# Substitutions in a minibinder against a Rhizobium response regulator

The target is a response regulator from Rhizobium, or possibly one domain of it.

Target sequence: MQKQAQFEGRLYLVVEDEYLAAANLVTALEDAGAEVAGPVSNIPSALQMVCERAGELDGAILDINLRGVFAYPVAAKLAEAYIPFVFVTGYECGSIPRPFEEVPCLNKPCHEKELLLTLAALPQREQSTGDIVAGEAIHAGGK

Starting minibinder sequence: SHEQEKIKEAVFPTNDDIVEVKEKLRELKPKLSDPEAKAKYEKYEAELERLDAKFYADMRKLSSKNQREVLRILKASPAYLQ

All structures and binding effects described here are predicted by computation, and none was measured in an experiment.

## 1. L74A

The starting design serves as the initial parent sequence, the best design so far against which a mutant is judged. L74A shortens a leucine in binder helix 3 that rests against target L20.

Computed binding goes down sharply, and the mutant has no reliable placement on the target. Alanine probably cannot reach far enough to cover the hydrophobic side chain of L20.

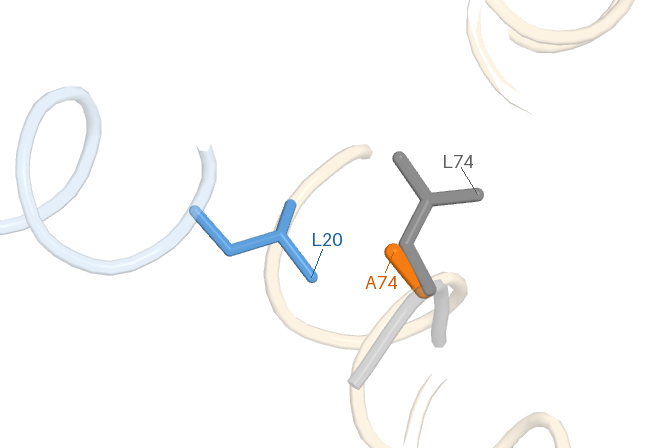
L74A beside target L20, with the old side chain in gray, the new one in orange and target residues in blue. These views use one predicted model apiece and draw its polar contacts as dashes; only those that persist from model to model count as bonds in the text.

## 2. S64I

S64, also in binder helix 3, forms a hydrogen bond with target D31. The substitution replaces it with isoleucine.

The modelled interface deteriorates severely, leaving no trustworthy bound structure. Isoleucine has no side-chain hydrogen-bond donor, and it likely puts a branched hydrocarbon next to a carboxylate that prefers water or a polar partner.

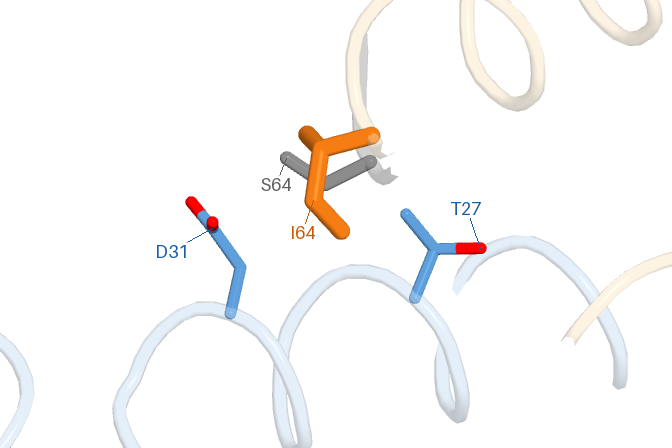
S64I overlaid on the parent pose, with target T27 and D31.

## 3. F55V and L71S

This mutant shrinks both F55 in binder helix 2, which lies against target Y19 and L20, and L71 in helix 3, which contacts target L20, A23 and N24.

By the model, it is far less likely to bind, and its position on the target is uncertain. Valine and serine together presumably leave the hydrophobic patch around L20 poorly covered, although their separate costs are unknown.

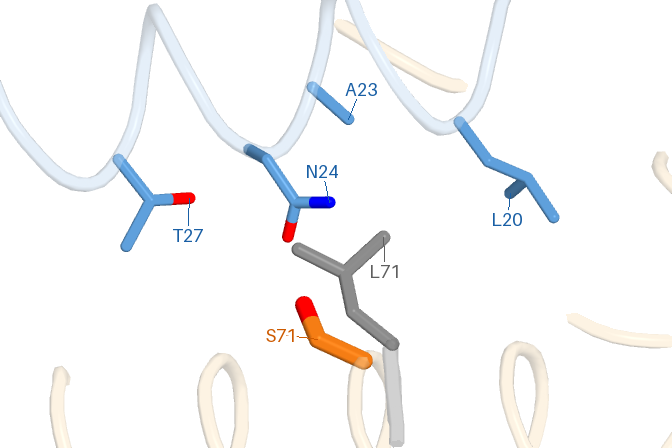
L71S superimposed on the parent pose, near target L20, A23, N24 and T27.

## 4. R60Q and L71F

R60Q neutralizes an arginine in binder helix 2 that forms a salt bridge with target E30. L71F puts an aromatic ring where leucine meets target L20, A23 and N24.

Computed binding falls steeply, with no convincing complex. Glutamine cannot preserve the charge pairing, and phenylalanine may fit badly against the target helix. Either could be responsible.

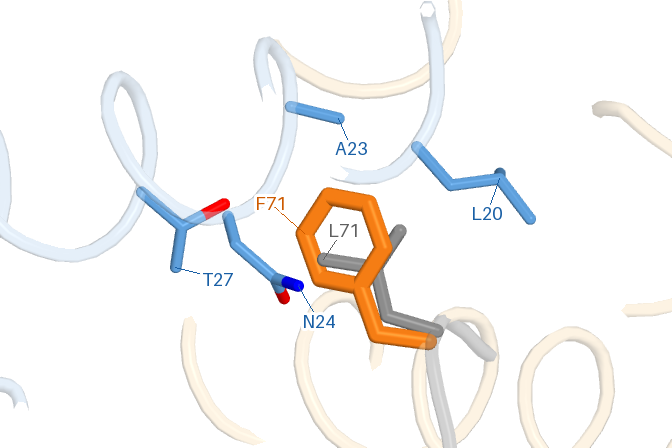
L71F placed on the parent pose, with target L20, A23, N24 and T27.

## 5. R68Y

R68 in binder helix 3 leans on target T27 and forms salt bridges with target D31 and E112. Here it becomes tyrosine.

The result is a large deterioration of the modelled interface, and no dependable binding arrangement emerges. Tyrosine retains bulk and can donate a hydrogen bond, but it lacks the positive charge that probably suits this acidic site.

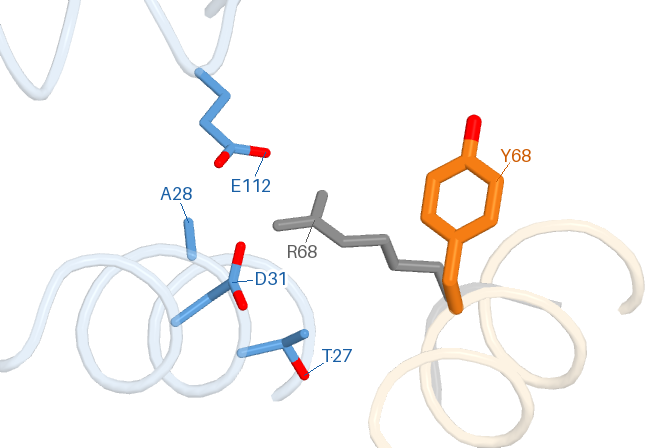
R68Y overlaid on the parent pose, among target T27, A28, D31 and E112.

## 6. E49F

E49, in binder helix 2, only grazes target N42 and S45. E49F exchanges its carboxylate for a large nonpolar ring.

The model rates this mutant much less likely to bind and cannot place it with confidence. The faint original contacts do not explain so large an effect, though phenylalanine may be ill suited to these polar surroundings.

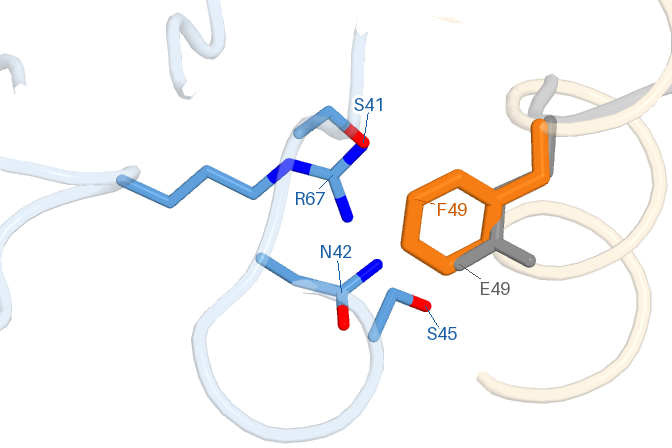
E49F set on the parent pose, with target S41, N42, S45 and R67.

## 7. N15A and K75L

N15 in binder helix 1 both hydrogen-bonds to target Y19 and packs against it, while K75 in helix 3 lies alongside target L20. They become alanine and leucine, respectively.

Computed binding goes down. A15 hardly reaches Y19, and the hydrogen bond is gone. L75 keeps the contact with L20, but binder L71 loses its own contact with that residue. A weaker hold on Y19 and altered packing around L20 are both plausible causes, and this mutant does not separate them.

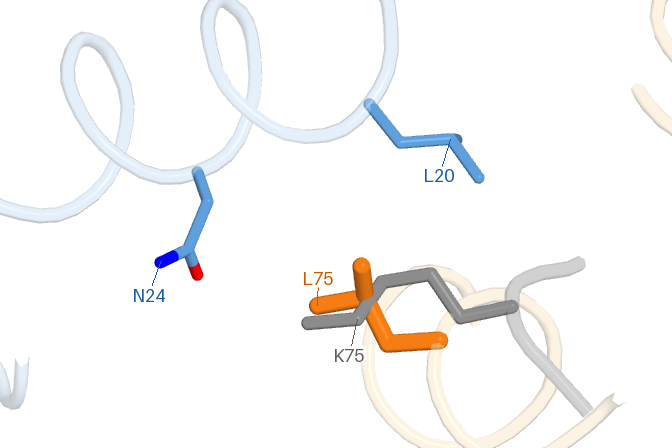
K75L beside target L20 and N24.

## 8. R68N

R68N places a short, neutral amide at the binder position where arginine contacts target T27 and pairs with D31 and E112.

The mutant is much less likely to bind, by the model, and has no well-defined docking position. Taken with R68Y, this suggests that hydrogen-bonding ability is insufficient here. Asparagine lacks both the charge and the reach of arginine.

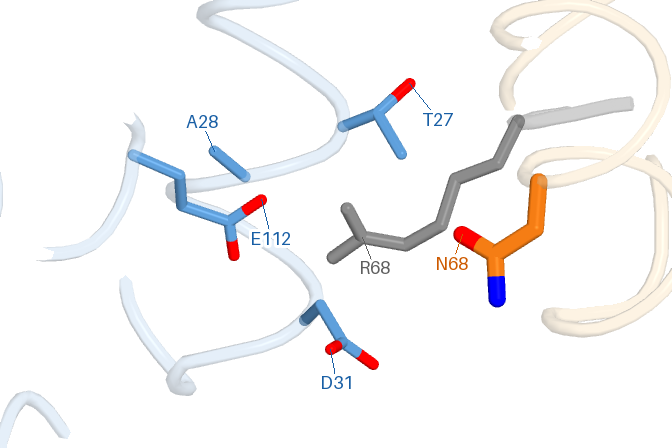
R68N superimposed on the parent pose, with target T27, A28, D31 and E112.

## 9. E49M

Binder E49, at the margin of target N42 and S45, is now replaced by flexible, nonpolar methionine.

The modelled interface deteriorates greatly, and the bound arrangement is unreliable. Ring bulk therefore seems unlikely to be the whole explanation for E49F. Both substitutions remove a charge and add hydrophobic surface, which may matter to the binder's own helices, but the contacts leave the cause open.

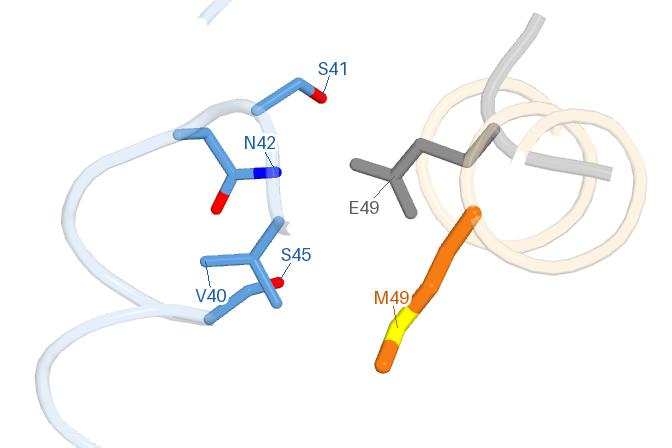
E49M with target V40, S41, N42 and S45.

## 10. K22L and Y80M

K22 in binder helix 1 forms a salt bridge with E18 in a target loop. Y80, in a loop near the binder's C-terminus, just brushes target Y19. The mutant carries leucine and methionine in their places.

A steep drop in computed binding follows, without a credible complex. Leucine cannot pair with E18, and methionine lacks the tyrosine ring and hydroxyl. The loss cannot be assigned to either alone.

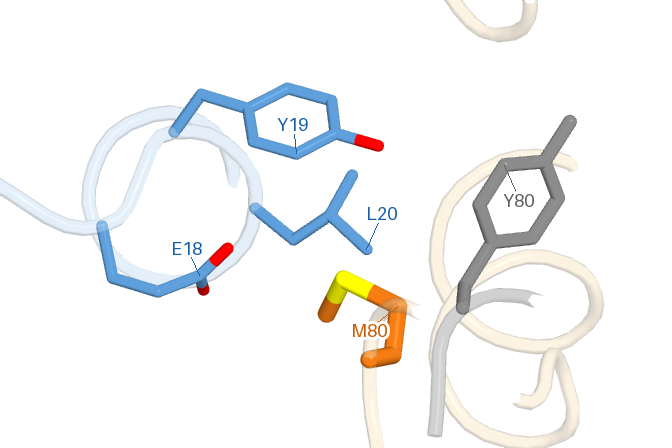
Y80M overlaid on the parent pose, near target E18, Y19 and L20.

## 11. I18M

I18 in binder helix 1 sits against the ring of target Y19. I18M keeps the position hydrophobic but makes the side chain longer and unbranched.

Binding becomes far less likely in the model, which finds no secure placement. Shape appears to matter as well as hydrophobicity: the more rigid isoleucine may support Y19, or the binder's own fold, in a way methionine cannot.

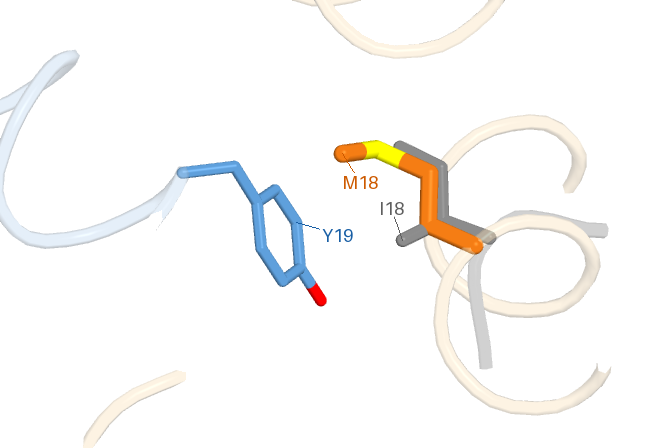
I18M placed on the parent pose, next to target Y19.

## 12. R68F and L74A

Both substitutions lie in binder helix 3. R68F replaces the partner of target T27, D31 and E112, and L74A trims a leucine that touches target L20.

Computed binding goes down heavily, and the complex is poorly defined. Phenylalanine cannot form salt bridges, but L74A already causes a large predicted loss alone, so this mutant says little about R68F itself.

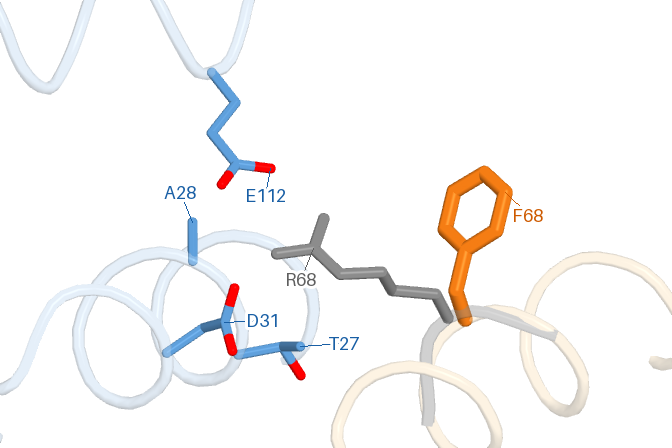
R68F set on the parent pose, with target T27, A28, D31 and E112.

## 13. K22Y

K22Y puts tyrosine in place of the binder helix 1 lysine that pairs with target E18.

The modelled interface deteriorates drastically, with no reliable bound structure. Like leucine at this position, tyrosine removes a positive charge near an acidic loop. That could explain the result, as could difficulty accommodating the new side chain.

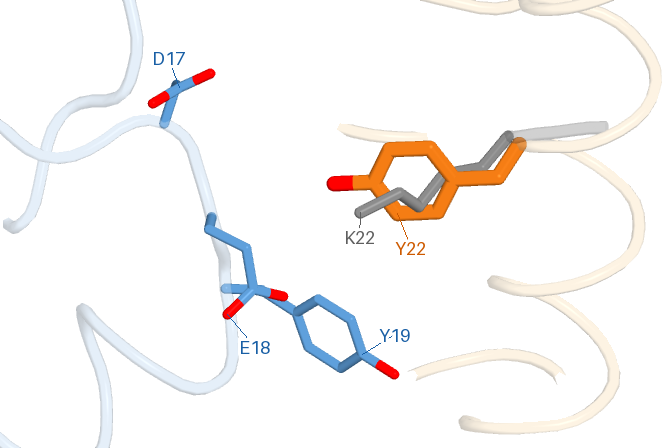
K22Y superimposed on the parent pose, with target D17, E18 and Y19.

## 14. Q67L

Q67 in binder helix 3 rests on target T27 and forms a hydrogen bond with it. The substitution introduces leucine, which is similar in size.

By the model, the mutant is much less likely to bind, and its orientation is unresolved. Leucine might still meet the threonine methyl group, but it probably leaves the hydroxyl without a partner.

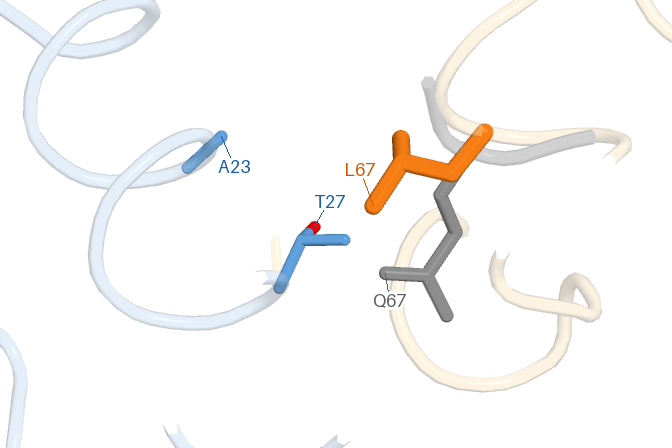
Q67L overlaid on the parent pose, beside target A23 and T27.

## 15. R60Y and R68A

This mutant replaces binder R60, which pairs with target E30, and binder R68, which contacts target T27 and pairs with D31 and E112.

Computed binding falls a long way, and no convincing complex remains. Neither tyrosine nor alanine can complement the acidic patch. The result agrees with the other mutants at these positions, although it isolates neither substitution.

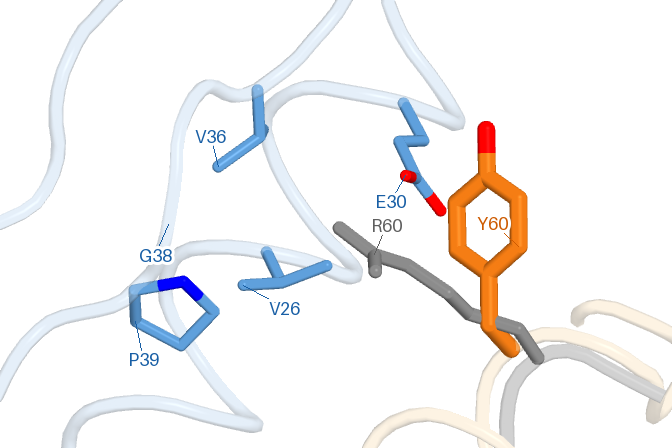
R60Y placed on the parent pose, with target V26, E30, V36, G38 and P39.

## 16. S64K

S64K replaces the binder helix 3 serine that hydrogen-bonds to target D31 with a long, positively charged lysine.

The modelled interface improves, and this mutant becomes the parent sequence. K64 gives up the hydrogen bond but lies against target E30 and D31 and forms a salt bridge with E30. The contrast with S64I suggests that the site needs a polar partner for its carboxylates, and that lysine serves better than serine because it adds reach and complementary charge.

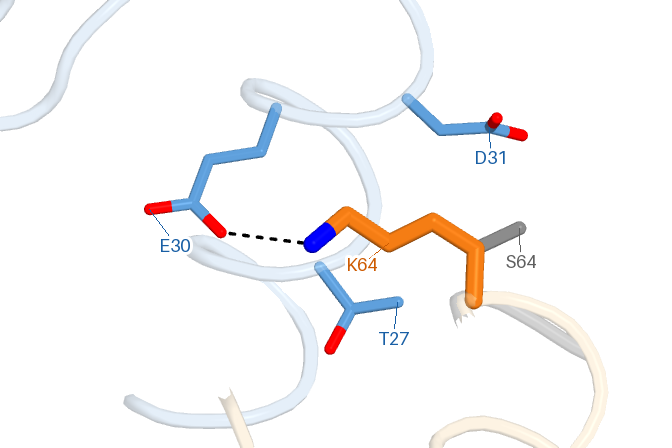
S64K with target T27, E30 and D31.

## 17. D52Q and K75Q

D52 in binder helix 2 makes only marginal contact with target Y19. In the parent sequence, which now carries S64K, K75 in helix 3 touches target L20 and also hydrogen-bonds to target N24. Both become glutamine.

Computed binding goes up, and both substitutions are carried forward. Q52 now packs against Y19, while Q75 preserves the L20 contact and the hydrogen bond to N24. The longer, neutral side chain at position 52 may cover the aromatic ring better than aspartate, but the gain belongs to the pair. It comes despite the loss of the salt bridge between binder K22 and target E18, so the K22Y result may reflect more than that bridge.

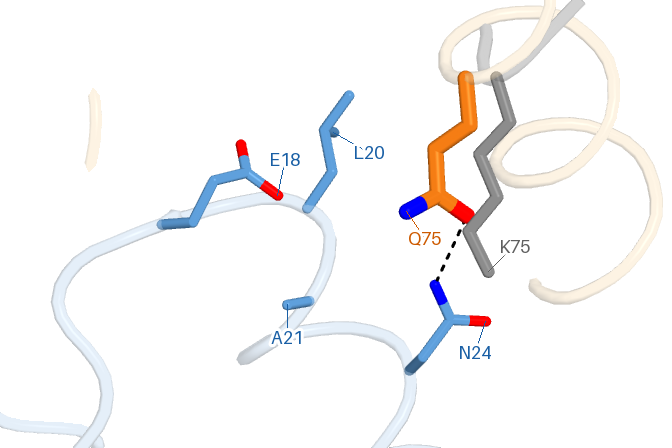
K75Q with target E18, L20, A21 and N24.

## What the predictions favor

The best design overall carries D52Q, S64K and K75Q. It has a confidently modelled interface and is predicted to be far more likely to bind than the starting design.

Final minibinder sequence: SHEQEKIKEAVFPTNDDIVEVKEKLRELKPKLSDPEAKAKYEKYEAELERLQAKFYADMRKLSKKNQREVLRILQASPAYLQ

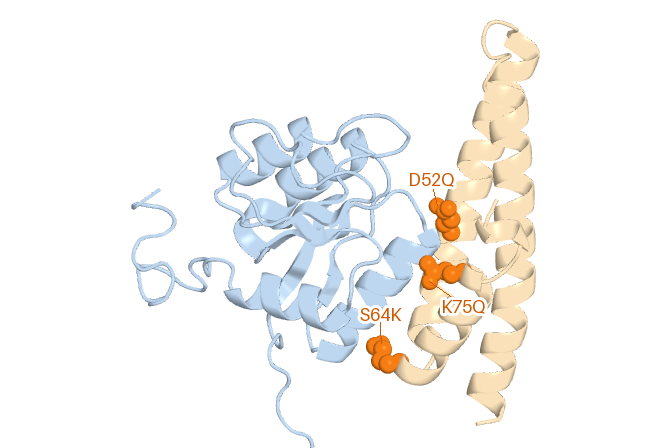
The final complex, with the target in pale blue, the binder in pale orange and side chains that differ from the start as orange spheres.

The predictions favor close packing around target Y19, L20 and A23. Binder I18, F55, Y56, L71 and L74 supply the hydrophobic and aromatic surface, with Y56 also reaching target A22 and P39. Isoleucine at 18 and leucine at 74 have direct support from single substitutions. The evidence for F55 and L71 comes from paired substitutions, and Y56 is untested.

Around this patch, the modelled complex uses side chains that combine packing with hydrogen bonding: binder N15 with target Y19, Q67 with T27, Q75 with N24, and Y80 with E18. Binder Q52 adds neutral contact with Y19. At the acidic end of the site, the model prefers long, positive side chains, with binder R60 and K64 facing target E30, and binder R68 facing target D31 and E112.

The predictions argue against shrinking or reshaping the hydrophobic contacts, neutralizing binder R68, replacing binder K22 with tyrosine, and putting nonpolar side chains at binder positions 49, 64 or 67. This target appears to want a fitted hydrophobic center, a polar rim and positive charge opposite its acidic patch.